The binder, a nanobody, covers a mostly helical surface of a bacterial DUSAM domain-containing protein. Leucines and a methionine lie in the middle of this surface, with arginines and acidic residues around them. All structures and binding effects here are computed, and only experiments could confirm them.

Target sequence: MAESIDWDPVRELARRVEAGEALSLTAEVRALLLRSAREVGIPEEDAHAAVAGVATATALLHETRRRIRDGSQRLMRALTGARRLRDAGDAAGARALLEDVLAVEQVPLYREQAELALEDME

Starting nanobody: EVQLVESGGGLVQPGGSLTLSCAASGFTFSRAIMAWYRQAPGKKRELVAGILPAGDTNYMDSVKGRFTISRDNAKNSVYLQMNSLRAEDTAVYYCATFGPRASSSSSSSEFDLWGQGTLVTVSS

Computed backbone of the complex, before any changes:
Amino acid sequence: MAESIDWDPVRELARRVEAGEALSLTAEVRALLLRSAREVGIPEEDAHAAVAGVATATALLHETRRRIRDGSQRLMRALTGARRLRDAGDAAGARALLEDVLAVEQVPLYREQAELALEDME
Amino acid sequence: EVQLVESGGGLVQPGGSLTLSCAASGFTFSRAIMAWYRQAPGKKRELVAGILPAGDTNYMDSVKGRFTISRDNAKNSVYLQMNSLRAEDTAVYYCATFGPRASSSSSSSEFDLWGQGTLVTVSS
């Protein structure tokens, strides 16, 4: 987990599928989908069920990408807003924005980054 | 010591293109969240684009499809490719980082780390 997370393969696969390429449910693709689903906080049993068929695997791919995209947006907005509030002398407000991320964020990497930002504001 | 040095700004006609670069040093770049902000005269500084360590990108709505943020971890650099420029894109553009807490030694933190900015002027 701490070594690195590499979402380039799932990003590339999603790009190809969105461009009209049919999802080929190979062992390699199944492994990628299961790993990336875990990395974004999707329950393991749901991910295993999803990769049993092309349609559900495609839905899993889209949900994985949605969590990455929505989570990164949420984190960037919170970091930008927290910076602005801290610079204006509102440290409590800045902390609240980051705590709001932690209240809803399911992606472990994004939770970790919000936690690190909170520690840095001390 | 953390340093962020922007370059690539200039005067360009509407519809034109520019590539902004930011050279970074003094922190673990590959684990940092990097961003471009801009500030037009009389306005608040606003997020233009961000790129997270795992490569996911974020854009403000008005620049989606026109601007592309990218990073090169081997060169400790982040870029902003700006296409189809409009007059409302005129601003000073700033590189910023949200680096790991462990990279800060005193009062310096990820939230205080800005470059000096590079001016982009879009005018016919």

Numbering runs sequentially along each chain, not by an antibody scheme. Substitutions are always in the binder, and each trial is built on and compared with the running best.

Trial 1. What does A54G in CDR2 do?

Prediction: Affinity is much higher, and this variant becomes the running best. Alanine rests against target W7 and makes a backbone hydrogen bond to target R11, whereas glycine bonds backbone to backbone with W7. Binder L52 and P53 also gain contacts with target L75 and L109, respectively. Losing the methyl group probably lets the loop settle closer.

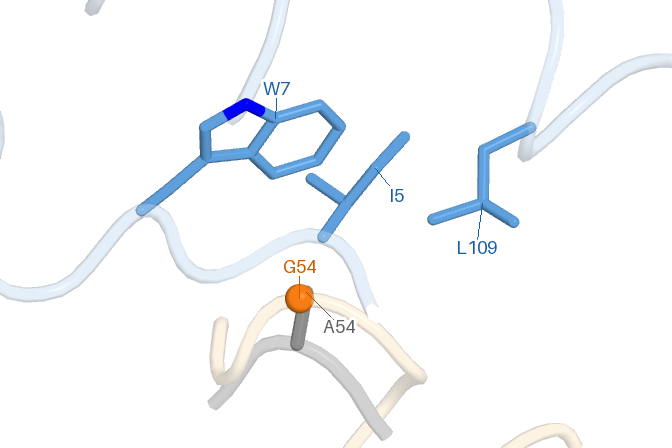
A54G near target I5, W7 and L109, with the old side chain gray, the new one orange and target residues blue. Here and below, any dashes link polar atoms that lie close in one sampled model; the discussion ignores those that don't recur across predictions.

Trial 2. How does E110Y/D112L in CDR3 fare?

Prediction: Computed affinity is about the same, so the running best stands. The binder sheds unfavorable charges near target D120 and D87, but also loses salt bridges to target R83 and R86. The tyrosine now touches D120 and the leucine R83. Gains and losses may cancel.

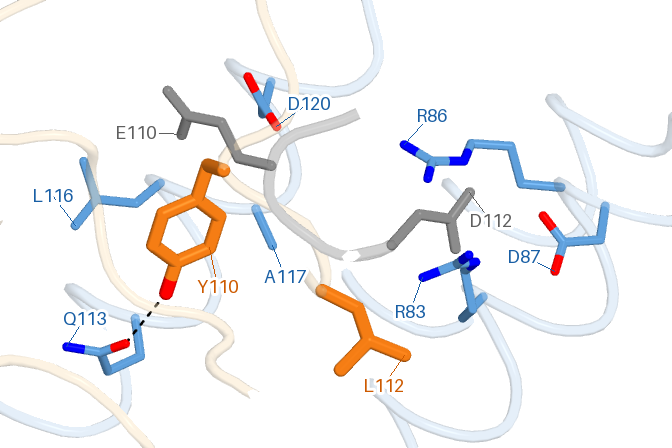
E110Y/D112L with target R83, R86, D87 and D120.

Trial 3. What follows from G99R/S103L in CDR3?

Prediction: Predicted affinity is higher, and both substitutions carry forward. Binder G99 only grazes target D120, while arginine hydrogen-bonds to target Q113 and lies along L116 and A117. The backbone of binder A102 gains a bond to target D120. Position 103 makes no lasting contact either way, so arginine is the likelier contributor, though this trial does not isolate it.

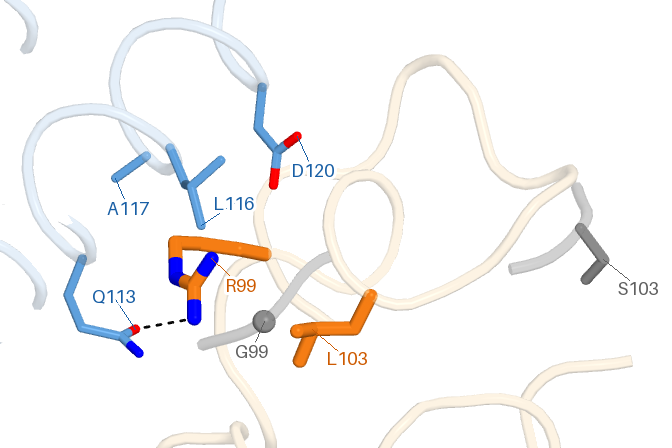
G99R/S103L with target Q113, L116, A117 and D120.

Trial 4. What is the effect of G55R/D56I in CDR2?

Prediction: Modelled affinity is much lower, and the pair is dropped. The new arginine pairs with target D6, but isoleucine forfeits the aspartate's salt bridges to target R11, R65 and R69 and its hydrogen bond to S72. Binder G54 also loses its bond to target W7. One new salt bridge apparently cannot replace that network.

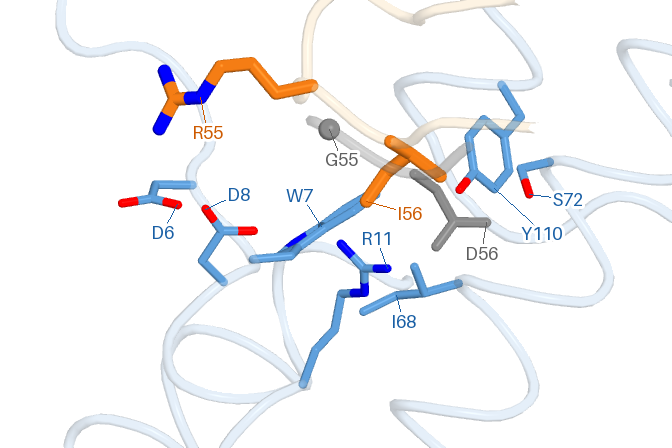
G55R/D56I with target D6, W7, R11, I68 and S72.

Trial 5. What happens with S105G in CDR3?

Prediction: Expected affinity is essentially unchanged, and serine stays. Neither residue touches the target steadily, which probably explains why, although a few contacts shift elsewhere in the loop.

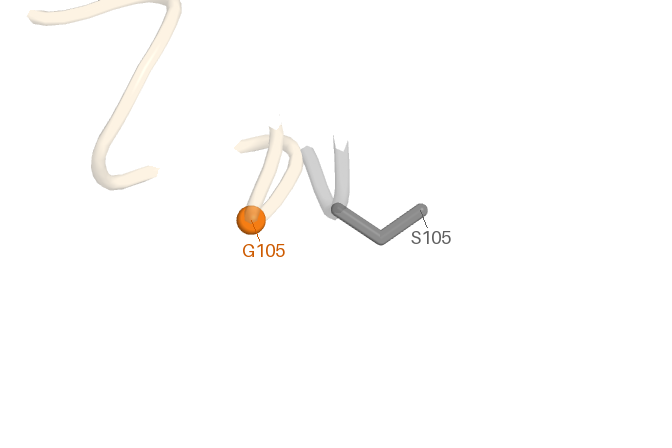
S105G, with no target residue near enough to draw.

Trial 6. How does D56I do by itself?

Prediction: It gives much lower predicted affinity and is not kept. Isoleucine touches target W7, R11, I68 and S72, but cannot balance the arginine cluster's charge or hydrogen-bond to S72 through its side chain. The bond from binder G54 to target W7 again disappears. D56I alone is thus enough for a loss like that in trial 4.

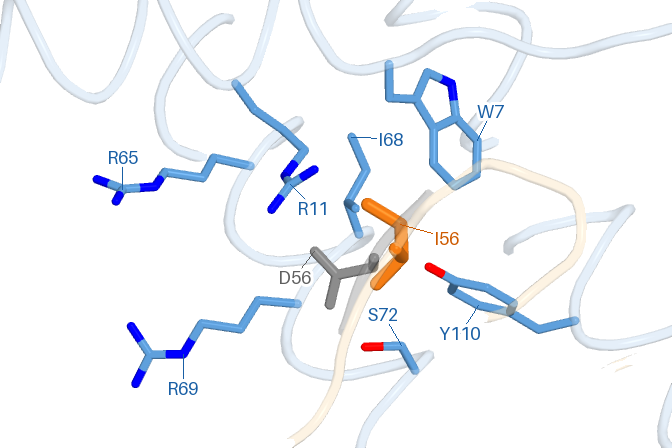
D56I with target W7, R11, R65, I68, R69 and S72.

Trial 7. What does I33V in CDR1 change?

Prediction: Computed affinity holds level, and isoleucine remains. The shorter valine trades contacts with target L75 and Q113 for M76 and L79, so either side chain seems to suit this nonpolar patch. Binder R99 loses contacts with target Q113, L116 and A117, and it is unclear why that costs so little.

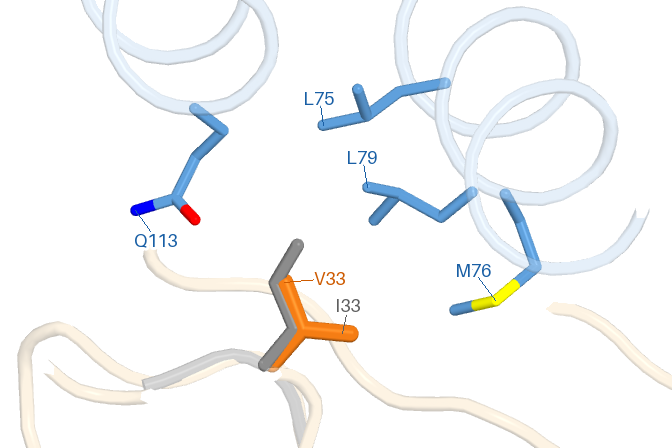
I33V with target L75, M76, L79 and Q113.

Trial 8. How does G55D/R99G, spanning CDR2 and CDR3, compare?

Prediction: Predicted affinity is lower, so neither substitution is retained. The aspartate brings a negative charge near target D8, and binder G54 bonds to target R11 instead of W7. Glycine at 99 gives up the arginine's contacts with target Q113, L116 and A117. Either change could be responsible.

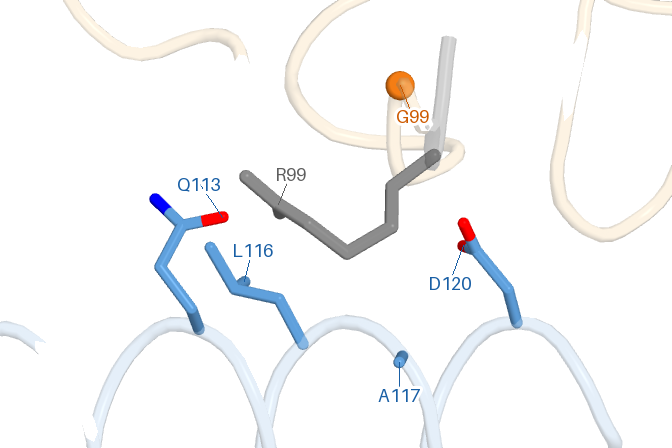
R99G with target Q113, L116, A117 and D120.

Trial 9. What comes of L52Y in CDR2?

Prediction: Modelled affinity is far lower, and leucine stays. Tyrosine keeps the leucine's contacts with target S72, L75, M76 and Y110 and adds hydrogen bonds to the target backbone. However, binder I33 loses target L75, and binder R99 loses target Q113 and A117. The larger ring may push other parts of the interface apart.

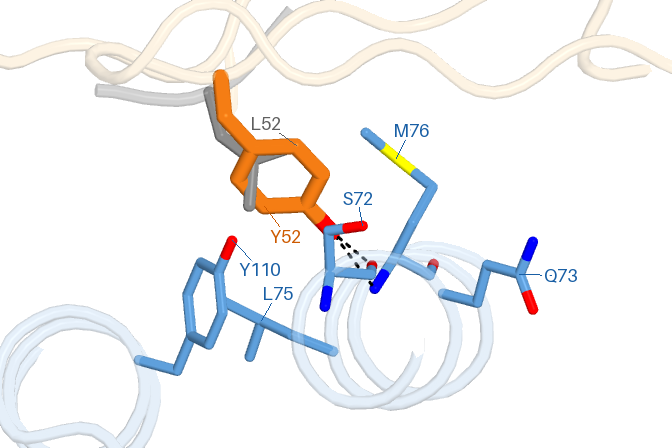
L52Y with target S72, L75, M76 and Y110.

Trial 10. What about P53L/A102N, in CDR2 and CDR3?

Prediction: Expected affinity is similar, leaving the running best in place. Leucine keeps the proline's contact with target L109 and also reaches Q113. Asparagine loses the alanine's contacts with target L116 and D120, and binder R31 and R99 lose hydrogen bonds to target Q113. These effects may offset each other.

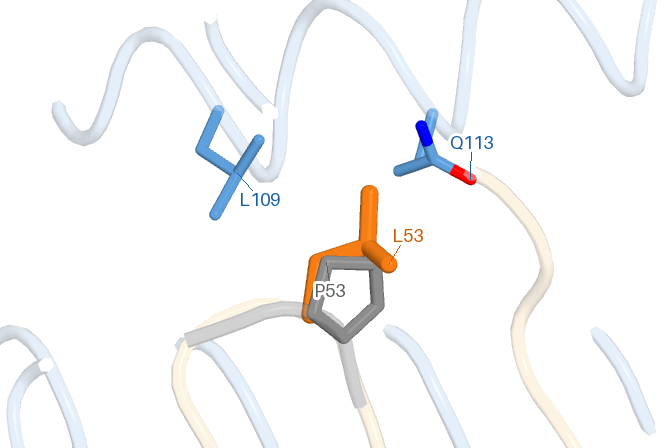
P53L with target L109 and Q113.

Trial 11. How does D56Y in CDR2 fare?

Prediction: Much lower predicted affinity leaves aspartate in place. The variant cannot be placed reliably on the target, so its contacts are unknown. A bulky, neutral ring is plausibly a poor replacement for a small acid among target R11, R65 and R69.

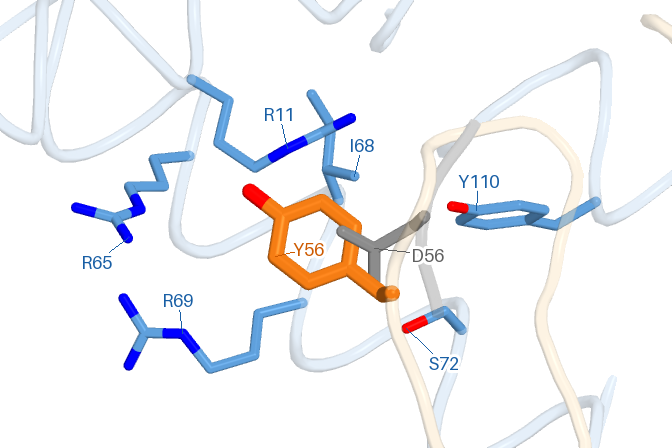
D56Y with target R11, R65, R69 and S72.

Trial 12. What does S109G/D112V in CDR3 do?

Prediction: The pair has higher predicted affinity and joins the running best. Glycine loses the serine's backbone hydrogen bond to target R86, and valine stays against target R83 without the aspartate's salt bridge. Binder framework residue L47 gains a contact with target T80. These contacts do not readily explain the improvement, and neither substitution can be credited alone.

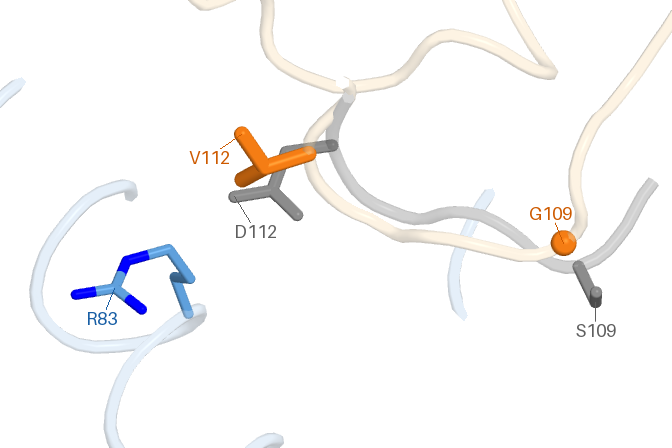
S109G/D112V with target R83.

Trial 13. What follows from L52D/D56P in CDR2?

Prediction: Computed affinity is far lower, and both are discarded. Aspartate at 52 hydrogen-bonds to target S72 and Y110 but gives up the leucine's contact with target L75. Proline touches target W7 and I68, with none of the salt bridges that binder D56 makes. This fits the other replacements of D56, though L52D may add to the cost.

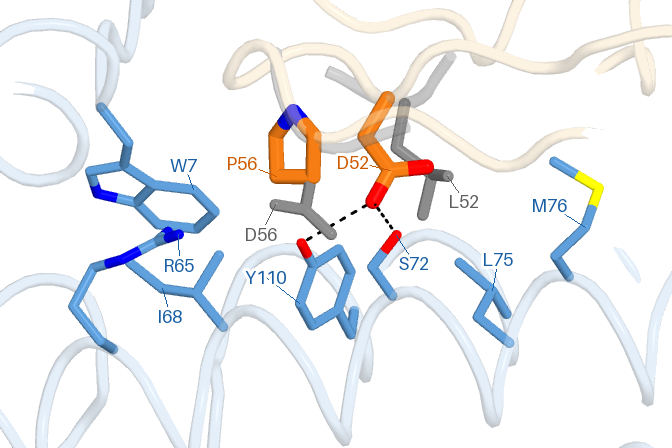
L52D/D56P with target W7, I68, S72, L75 and Y110.

Trial 14. What is the effect of F111Y in CDR3?

Prediction: Predicted affinity is lower, so phenylalanine stays. Its ring sits among target L79, A82, R83, R86, A117 and M121, and tyrosine keeps these neighbors except L79. The added hydroxyl probably fits poorly in this largely nonpolar pocket.

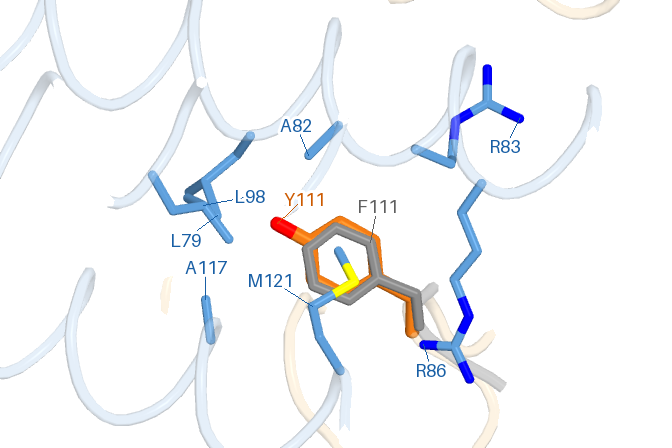
F111Y with target L79, A82, R83, R86, A117 and M121.

Trial 15. How does V112Q in CDR3 compare?

Prediction: With glutamine, modelled affinity is lower, and valine is retained. Both lie against target R83, and glutamine adds a hydrogen bond to it. Yet binder L47 loses target T80, and binder A102 loses its bond to target D120. The compact valine may hold the loop in a more suitable shape.

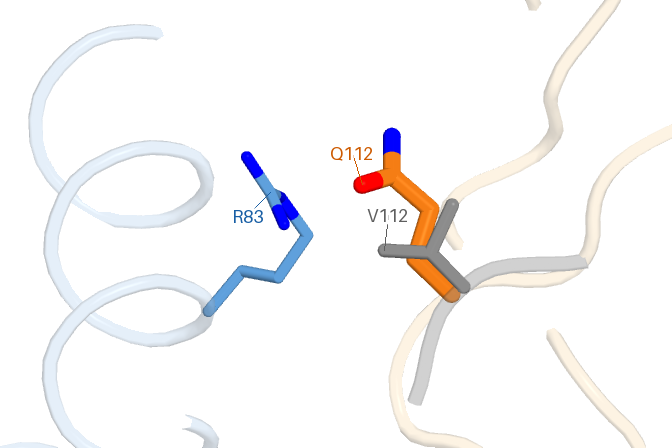
V112Q with target R83.

Trial 16. What happens with G54Y/F111Y, in CDR2 and CDR3?

Prediction: Expected affinity is much lower, and the running best stands. No dependable model of the complex emerges, so the new contacts cannot be read. Because F111Y alone costs less, G54Y probably adds to the loss, perhaps by crowding the spot where glycine meets the backbone of target W7.

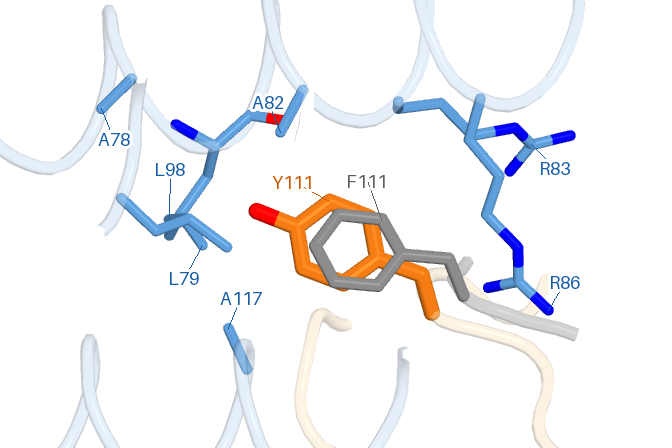
F111Y with target L79, A82, R83, R86 and A117.

Trial 17. What does F98L/R99T in CDR3 change?

Prediction: Predicted affinity is lower, and the pair is not kept. Phenylalanine covers target M76, L79 and T80, whereas leucine reaches only M76. Threonine merely brushes target D120, losing the arginine's contacts with Q113, L116 and A117. Binder F111 also slips away from target L79 and A82. The smaller side chains seem to leave the surface less covered, but their effects cannot be separated.

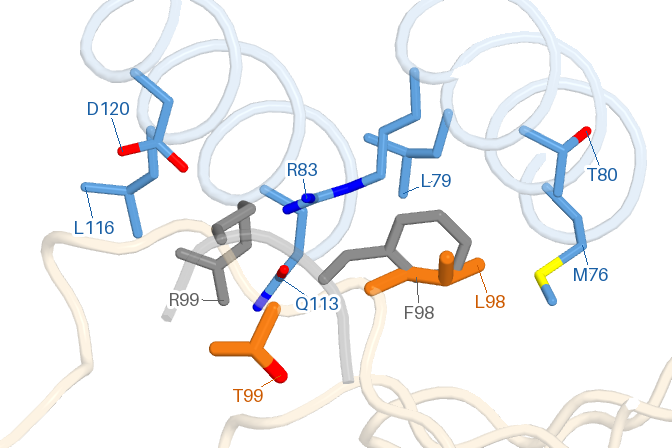
F98L/R99T with target M76, L79, T80, Q113, L116 and D120.

The best design overall comes from trial 12. It carries A54G/G99R/S103L/S109G/D112V and has much higher predicted affinity than the start.

Final nanobody: EVQLVESGGGLVQPGGSLTLSCAASGFTFSRAIMAWYRQAPGKKRELVAGILPGGDTNYMDSVKGRFTISRDNAKNSVYLQMNSLRAEDTAVYYCATFRPRALSSSSSGEFVLWGQGTLVTVSS

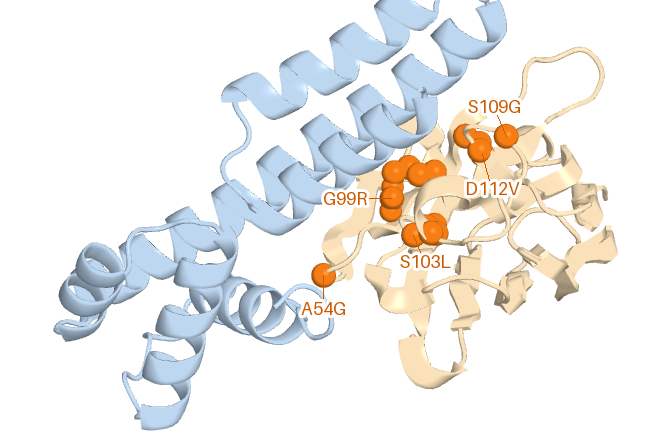
The final complex, with the target pale blue, the binder pale orange and side chains that differ from the start as orange spheres.

In CDR2, the predictions favor aspartate at binder position 56, facing target R11, R65, R69 and S72. Every variant that replaces it fares far worse. They also favor glycine at 54, against the backbone of target W7, and leucine at 52, beside target L75 and Y110.

In CDR3, they favor phenylalanine at binder position 111, in the pocket around target L79, A117 and M121, and valine over glutamine at 112, against target R83. Phenylalanine at 98, over target M76 and L79, and arginine at 99, reaching target Q113, also appear preferred, although that evidence comes from paired substitutions. Binder position 33 tolerates valine, and 105 tolerates glycine.

The predictions argue against removing the acid at 56 and against tyrosine at 52, 111 and probably 54. They also discourage adding a hydrogen bond at the expense of close fit elsewhere in the interface.